The patch that this nanobody covered was mostly helix, with a short loop running through it, and it offered a mix of acidic, polar and greasy side chains. It belongs to an ArsR family transcriptional regulator from Nocardiopsis. Every structure and outcome here came from computer prediction, with nothing measured at the bench.

Target: MVFMLTSEQRLSAIQRLGRALSDPTRCRLLLALLDGPHYPAGLADQLGLTRQNVSNHLACLRDCGLVSTSARGRQVSYALVDDSLAHALEDLLRVVWGTAQPHEAPGEPRSA

Starting nanobody: EVQLVESGGGLVQAGGSLRLSCVASGITDSSRTRAWYRQPPGNERDWVATIGRYFISYADSVKGRFTVSRDNAKNTLYLQMNSLEPEDTATYYCWDERNRIWGQGTLVTVSS

Here is the predicted structure of the unmutated complex.
Amino acid sequence: MVFMLTSEQRLSAIQRLGRALSDPTRCRLLLALLDGPHYPAGLADQLGLTRQNVSNHLACLRDCGLVSTSARGRQVSYALVDDSLAHALEDLLRVVWGTAQPHEAPGEPRSA
Amino acid sequence: EVQLVESGGGLVQAGGSLRLSCVASGITDSSRTRAWYRQPPGNERDWVATIGRYFISYADSVKGRFTVSRDNAKNTLYLQMNSLEPEDTATYYCWDERNRIWGQGTLVTVSS
Repeated sequence: MVFMLTSEQRLSAIQRLGRALSDPTRCRLLLALLDGPHYPAGLADQLGLTRQNVSNHLACLRDCGLVSTSARGRQVSYALVDDSLAHALEDLLRVVWGTAQPHEAPGEPRSA
Repeated sequence: EVQLVESGGGLVQAGGSLRLSCVASGITDSSRTRAWYRQPPGNERDWVATIGRYFISYADSVKGRFTVSRDNAKNTLYLQMNSLEPEDTATYYCWDERNRIWGQGTLVTVSS
């Protein structure tokens, strides 16, 4: 809304976001990154994924313009590119979907 | 000046339960990603469980037996450990992802 993008650029940005969100692993990575920067090794542990799988998906998210990197010594952390993206993702989590099923949200613990 | 202090470890019989606590100080946002790791005697540190604002995850070896939770008002992370097995014997460490800091650890010994 506050961006001075052309209509074509806006469509392209939304399409890139849609592509990123179509994969469950990339969604889990984005949700973890709402908590701030993470390192690939931690994400792999915490999501039960191989390091290569995490690295491939983070590269896809970076190529889509959704995450950025920061170097810290020998390690590279990943973060959401911008606070506006974080707010947009948080707003998506608040949507009451017409066909949504309870307890299918990623990352919630399963109770007995 | 972030510090993490674990407590609640001890000696317990197989099948028993323990609740570990990790109190954080010097952190202004208590909702961010934190995790439990453990280091069995003579072995490397292994991931156990993670809690963030939008996800909770567990290592396969502890699913259904352990529950991670937190009290953001007290800046405290918990690990409820049920149905303990001798293989759960380890020093348990609290981890804060944003600050990349470990606690001092608390020893859990499960006797057969």

Residues are numbered sequentially along each chain, without an antibody numbering scheme. In the starting model, CDR1 lay against the target's Asp35 and His38, CDR2 ran across the helical face from Leu31 to Glu90, and CDR3 met the loop around Tyr39. Framework residues Tyr37 and Trp47 rested against the target's Asp45.

The first variant combined p.Gly52Thr and p.Arg53Tyr in CDR2, and its predicted interaction with the target suffered badly. Gly52 had only grazed the target's Asp35, but Arg53 had formed salt bridges with Asp35 and Glu90 and hydrogen-bonded to the backbone of Leu34. The variant had no reliable docked position. Losing a positive charge between two acids was a plausible cause, though the added bulk at 52 could also have mattered.

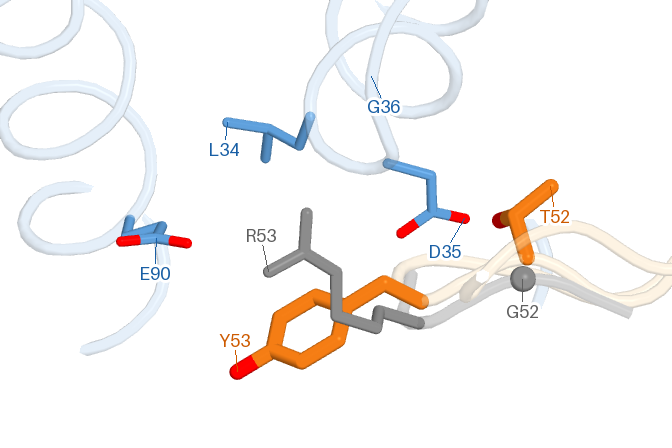
Binder mutations p.Gly52Thr and p.Arg53Tyr laid onto the earlier pose near target Leu34, Asp35 and Glu90, with old side chains gray, new ones orange and target residues blue. Only one of the repeated predictions is pictured each time, with dashes for its possible hydrogen bonds; the text goes by what most predictions agree on, which may be fewer bonds.

In CDR1, p.Arg32Asp likely disfavored complex formation, and strongly. Arg32 had rested on the target's Asp35, and no convincing complex emerged without it. An acid placed beside another acid probably introduced repulsion.

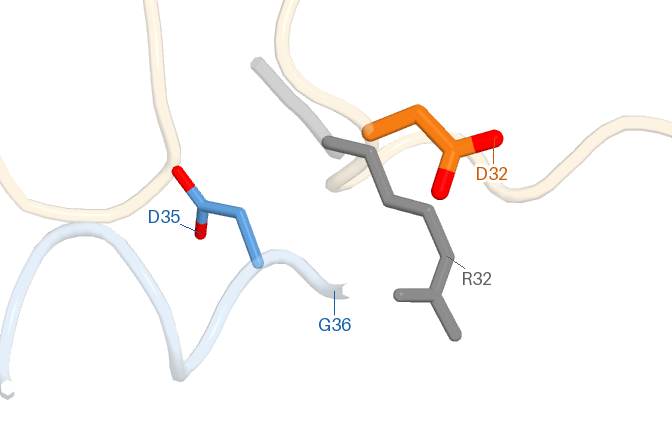
Binder p.Arg32Asp beside target Asp35 and Gly36.

Next came p.Arg32Lys in CDR1 with p.Phe55Leu in CDR2, and predicted binding went up. Lys32 kept the positive charge against the target's Asp35 and added a hydrogen bond to its backbone. Where Phe55 had packed on the target's Ala32, the smaller, branched leucine lay against both Leu31 and Ala32. Either mutation could have supplied the gain, and both were carried forward in the best design so far.

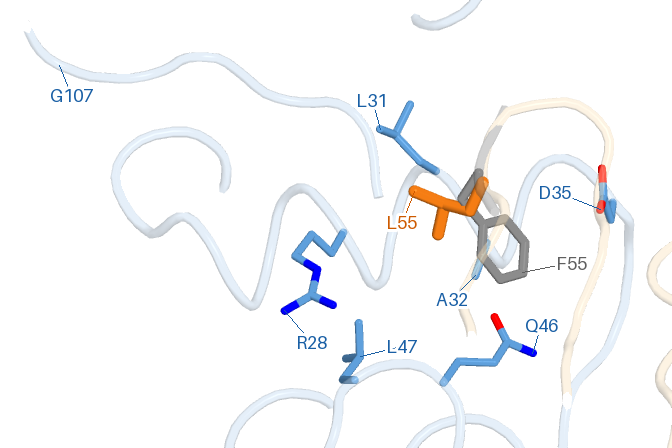
Binder p.Phe55Leu with target residues including Leu31 and Ala32.

Compared with that design, p.Arg53Asn in CDR2 was predicted to reduce affinity sharply. The model could not place this variant with confidence. Asparagine is short and neutral, so it presumably could not replace arginine's reach to the target's Glu90 or its attraction to that acidic neighborhood.

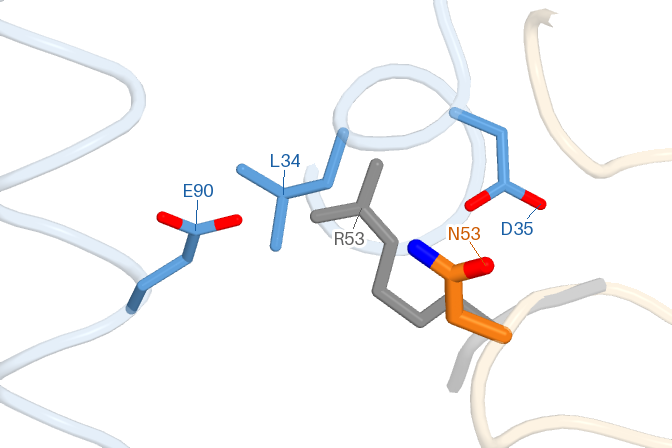
Binder p.Arg53Asn laid onto the earlier pose near target Leu34, Asp35 and Glu90.

Honestly, the CDR2 mutant p.Ser57Gly looked like a wash in the prediction. Serine had only brushed the target's Gln46 in the preceding model, and glycine did the same while also skimming Ala112. New backbone hydrogen bonds linked the binder's Tyr54 and Ile56 to the target's C-terminal tail, but they brought no net benefit, and Ser57 stayed.

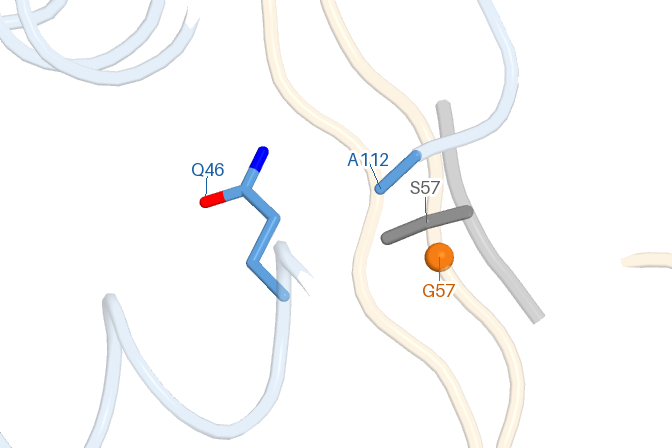
Binder p.Ser57Gly near target Gln46 and Ala112.

With p.Lys32Asp in CDR1 and p.Arg100Trp in CDR3, the binder's modelled hold on the target loosened drastically. Lys32 had contacted the target's Asp35, while Arg100 had packed on Tyr39 and hydrogen-bonded to Gln75. No dependable pose remained. Because aspartate at 32 had already been very damaging alone, this result said little about tryptophan at 100.

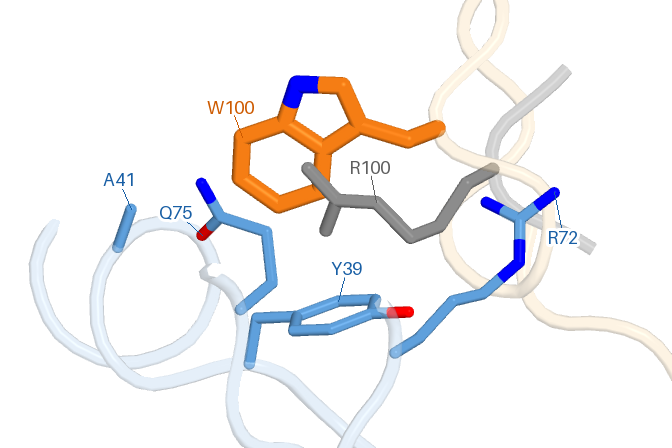
Binder p.Arg100Trp near target Tyr39, Arg72 and Gln75.

The computed interaction between the target and the CDR3 variant p.Glu97Asn suffered heavily. Glu97 had lain against the target's His38 and hydrogen-bonded to the backbone of Tyr39. Asparagine bonded instead to His38 and the backbone of Pro37, the binder shifted, and its Thr33 stopped packing on His38. The new hydrogen bonds apparently could not make up for losing the original anchor.

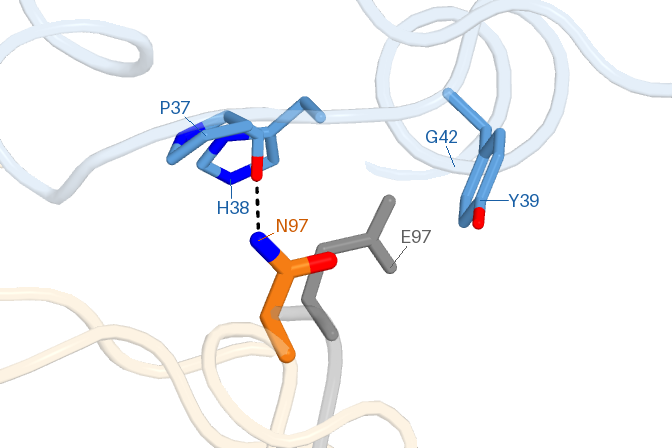
Binder p.Glu97Asn beside target Pro37, His38 and Tyr39.

Back in CDR2, p.Leu55Arg likely disfavored complex formation by a wide margin. Leucine had covered the target's Leu31 and Ala32, whereas the arginine variant found no credible binding position. A long, charged side chain was probably a poor match for this small hydrophobic spot.

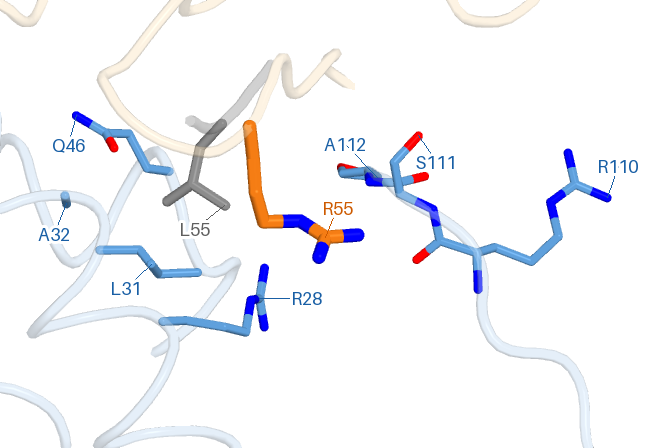
Binder p.Leu55Arg laid onto the earlier pose near target Arg28, Leu31 and Ala32.

One residue earlier, p.Tyr54Ile sent predicted binding far below that of the best design so far. Tyr54 had done two jobs, packing on the target's Leu34 and Leu93 while hydrogen-bonding to Glu90. Isoleucine keeps the greasiness but lacks both the flat ring and the hydroxyl, which may explain why the complex could no longer be modelled reliably.

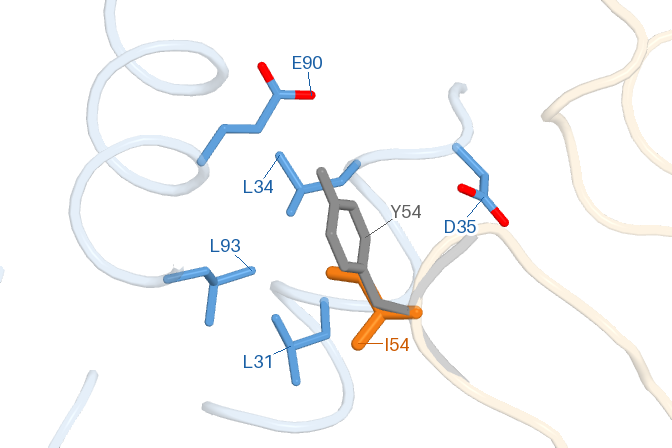
Binder p.Tyr54Ile laid onto the earlier pose near target Leu34, Glu90 and Leu93.

The CDR3 mutation p.Arg100Gln was predicted to enhance affinity. Glutamine kept the packing on the target's Tyr39 and gave up arginine's hydrogen bond to Gln75, so the contacts alone did not explain the gain. Shedding a positive charge near the target's Arg72 may have helped. Gln100 joined Lys32 and Leu55 in the best design so far.

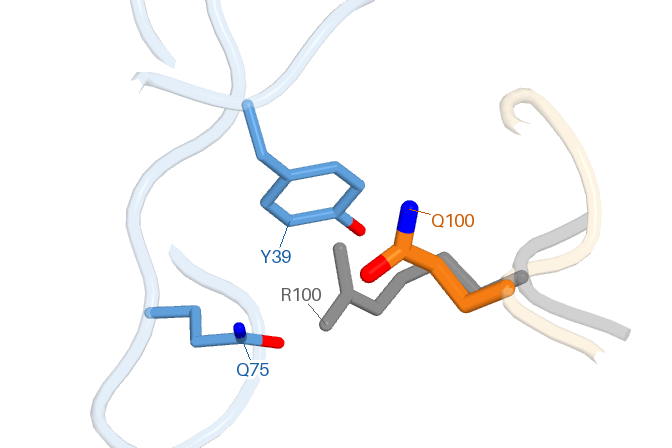
Binder p.Arg100Gln with target Tyr39 and Gln75.

The CDR1 mutant p.Lys32Tyr looked like a step backward in the model. Lysine had packed only on the target's Asp35 in the preceding structure, while tyrosine spread from Asp35 to His38 and hydrogen-bonded to the backbone of Pro37. Meanwhile, the binder's Arg53 lost its bond to the Leu34 backbone and its packing on Asp35. The larger footprint seemingly did not repay that disturbance and the loss of a positive charge.

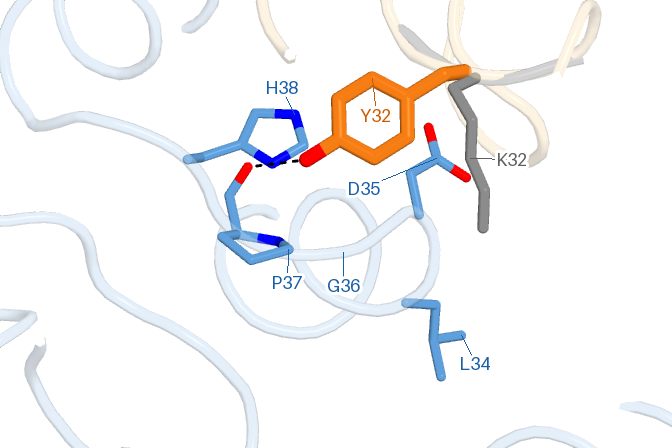
Binder p.Lys32Tyr along target Asp35, Gly36, Pro37 and His38.

With p.Leu55Phe, which restored the original CDR2 residue, the predicted hold loosened. The ring kept contact with the target's Ala32 but traded Leu31 for Gln46. The binder's Ser57 stopped packing on Gln46, although its Thr33 gained a backbone hydrogen bond to Asp35. This single change suggested that leucine fitted better and had contributed to the earlier paired gain.

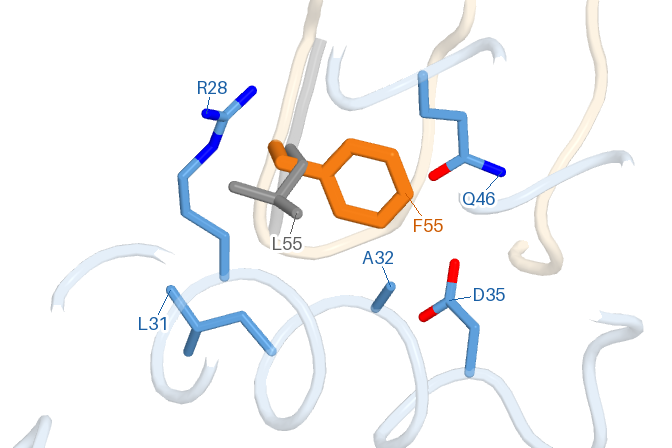
Binder p.Leu55Phe near target Leu31, Ala32 and Gln46.

Pairing p.Ser31Asn in CDR1 with p.Gln100Met in CDR3 greatly weakened the predicted interaction. Position 31 hardly reached the target's Asp35 with either side chain, while methionine left Tyr39 for Gln75. The binder's Arg98 gained a backbone hydrogen bond to the target's Arg72, but Arg53 lost its Asp35 salt bridge and its bond to Leu34. Neither mutation could be singled out as the cause.

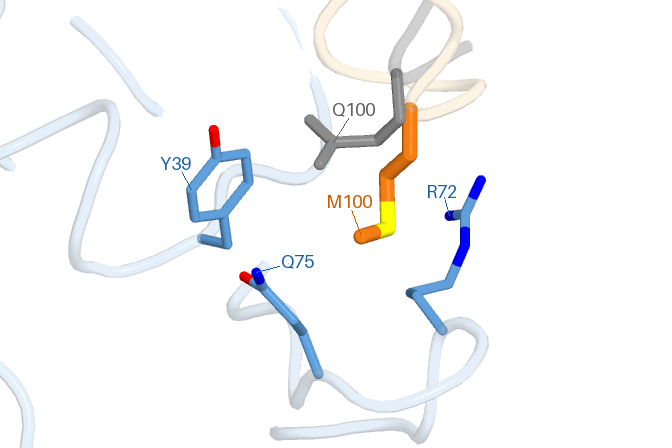
Binder p.Gln100Met near target Tyr39, Arg72 and Gln75.

In CDR2, p.Ser57Thr likely favored complex formation. Serine had by now settled against the target's Gln46 and hydrogen-bonded to its backbone, and threonine kept that bond without the packing. No new contact accounted for the improvement, though a branched side chain might have steadied this stretch of the binder. Thr57 was carried forward.

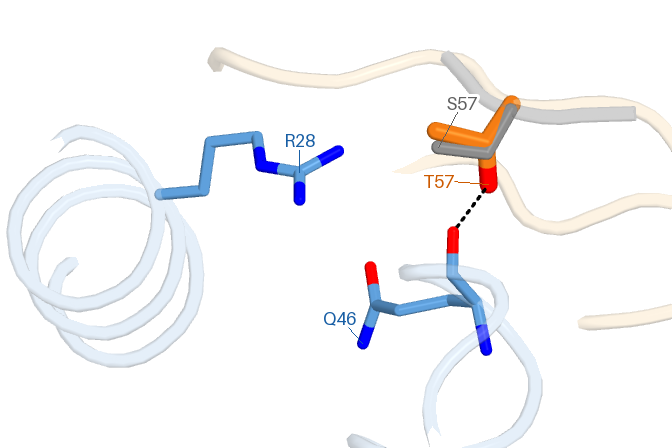
Binder p.Ser57Thr with target Arg28 and Gln46.

Putting p.Tyr54Arg into CDR2 brought predicted binding steeply down, and the model gave no trustworthy arrangement. Arginine could in principle pair with the target's Glu90, but it would be a poor substitute for a ring lying on Leu34 and Leu93. Together with the isoleucine result, this suggested that the site needed tyrosine's combination of shape and polarity.

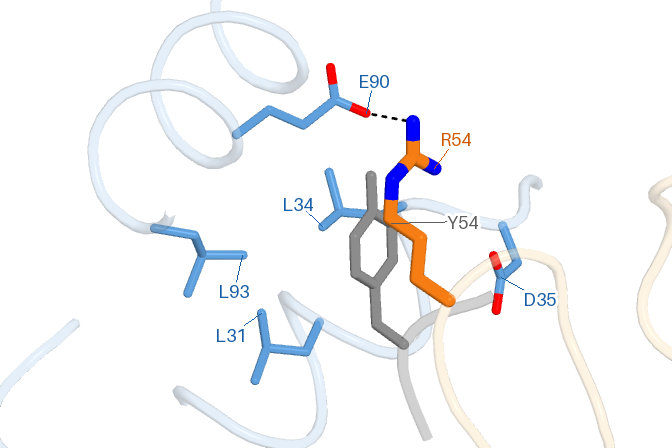
Binder p.Tyr54Arg near target Leu34, Glu90 and Leu93.

Compared with the best design so far, p.Glu97Asp in CDR3 was predicted to reduce affinity severely. The charge was unchanged, yet the binder no longer docked convincingly. Aspartate, like asparagine, is one carbon shorter than glutamate, so the likely problem was reaching past the target's His38 to the backbone of Tyr39.

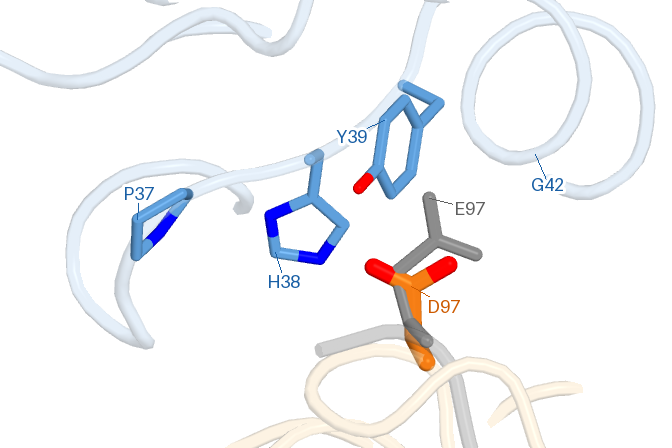
Binder p.Glu97Asp beside target Pro37, His38 and Tyr39.

The CDR2 mutant p.Arg53Lys looked like a wash computationally. Lysine kept the salt bridge to the target's Glu90 and the hydrogen bond from its own backbone to Asp35. It gave up the Asp35 salt bridge and packing, along with the bond to Leu34, at little apparent cost. A long, positive side chain reaching Glu90 therefore seemed to be the main requirement, and Arg53 stayed.

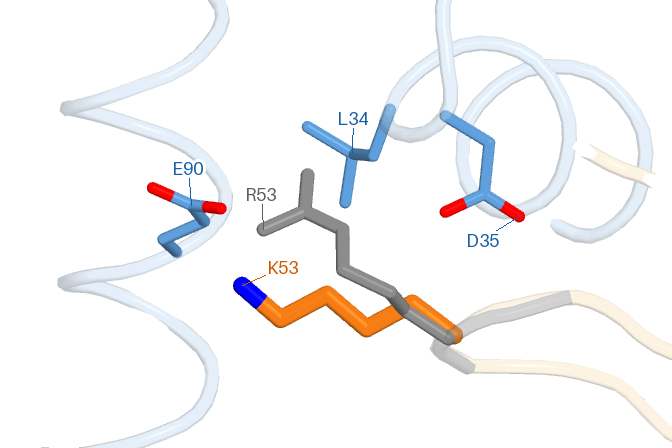
Binder p.Arg53Lys with target Leu34, Asp35 and Glu90.

The best design overall carried p.Arg32Lys, p.Phe55Leu, p.Ser57Thr and p.Arg100Gln. It was predicted to bind far better than the starting nanobody, with a confidently modelled interface.

Final nanobody: EVQLVESGGGLVQAGGSLRLSCVASGITDSSKTRAWYRQPPGNERDWVATIGRYLITYADSVKGRFTVSRDNAKNTLYLQMNSLEPEDTATYYCWDERNQIWGQGTLVTVSS

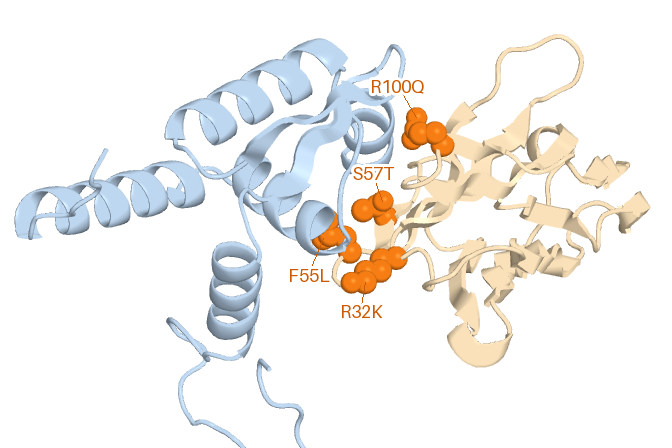
The whole final complex, with the target pale blue, the binder pale orange and the side chains that differ from the start as orange spheres.

For this target, the predictions favored a binder built around three demanding positions. Position 53 needed arginine or lysine facing the target's Asp35 and Glu90. Position 54 did best with tyrosine, lying on Leu34 and Leu93 and bonding to Glu90. Position 97 needed the full length of glutamate to reach the backbone of Tyr39.

Around them, the models favored a positive residue at 32 beside the target's Asp35, leucine at 55 over Leu31 and Ala32, threonine at 57 by the Gln46 backbone, and neutral glutamine at 100 against Tyr39. The binder's Thr33, Tyr37, Trp47 and Thr50 also contacted the target but were never varied. The changes to avoid were an acid or a tyrosine at 32, loss of the charge at 53, isoleucine or arginine at 54, a charged or aromatic replacement for Leu55, and a shorter side chain at 97.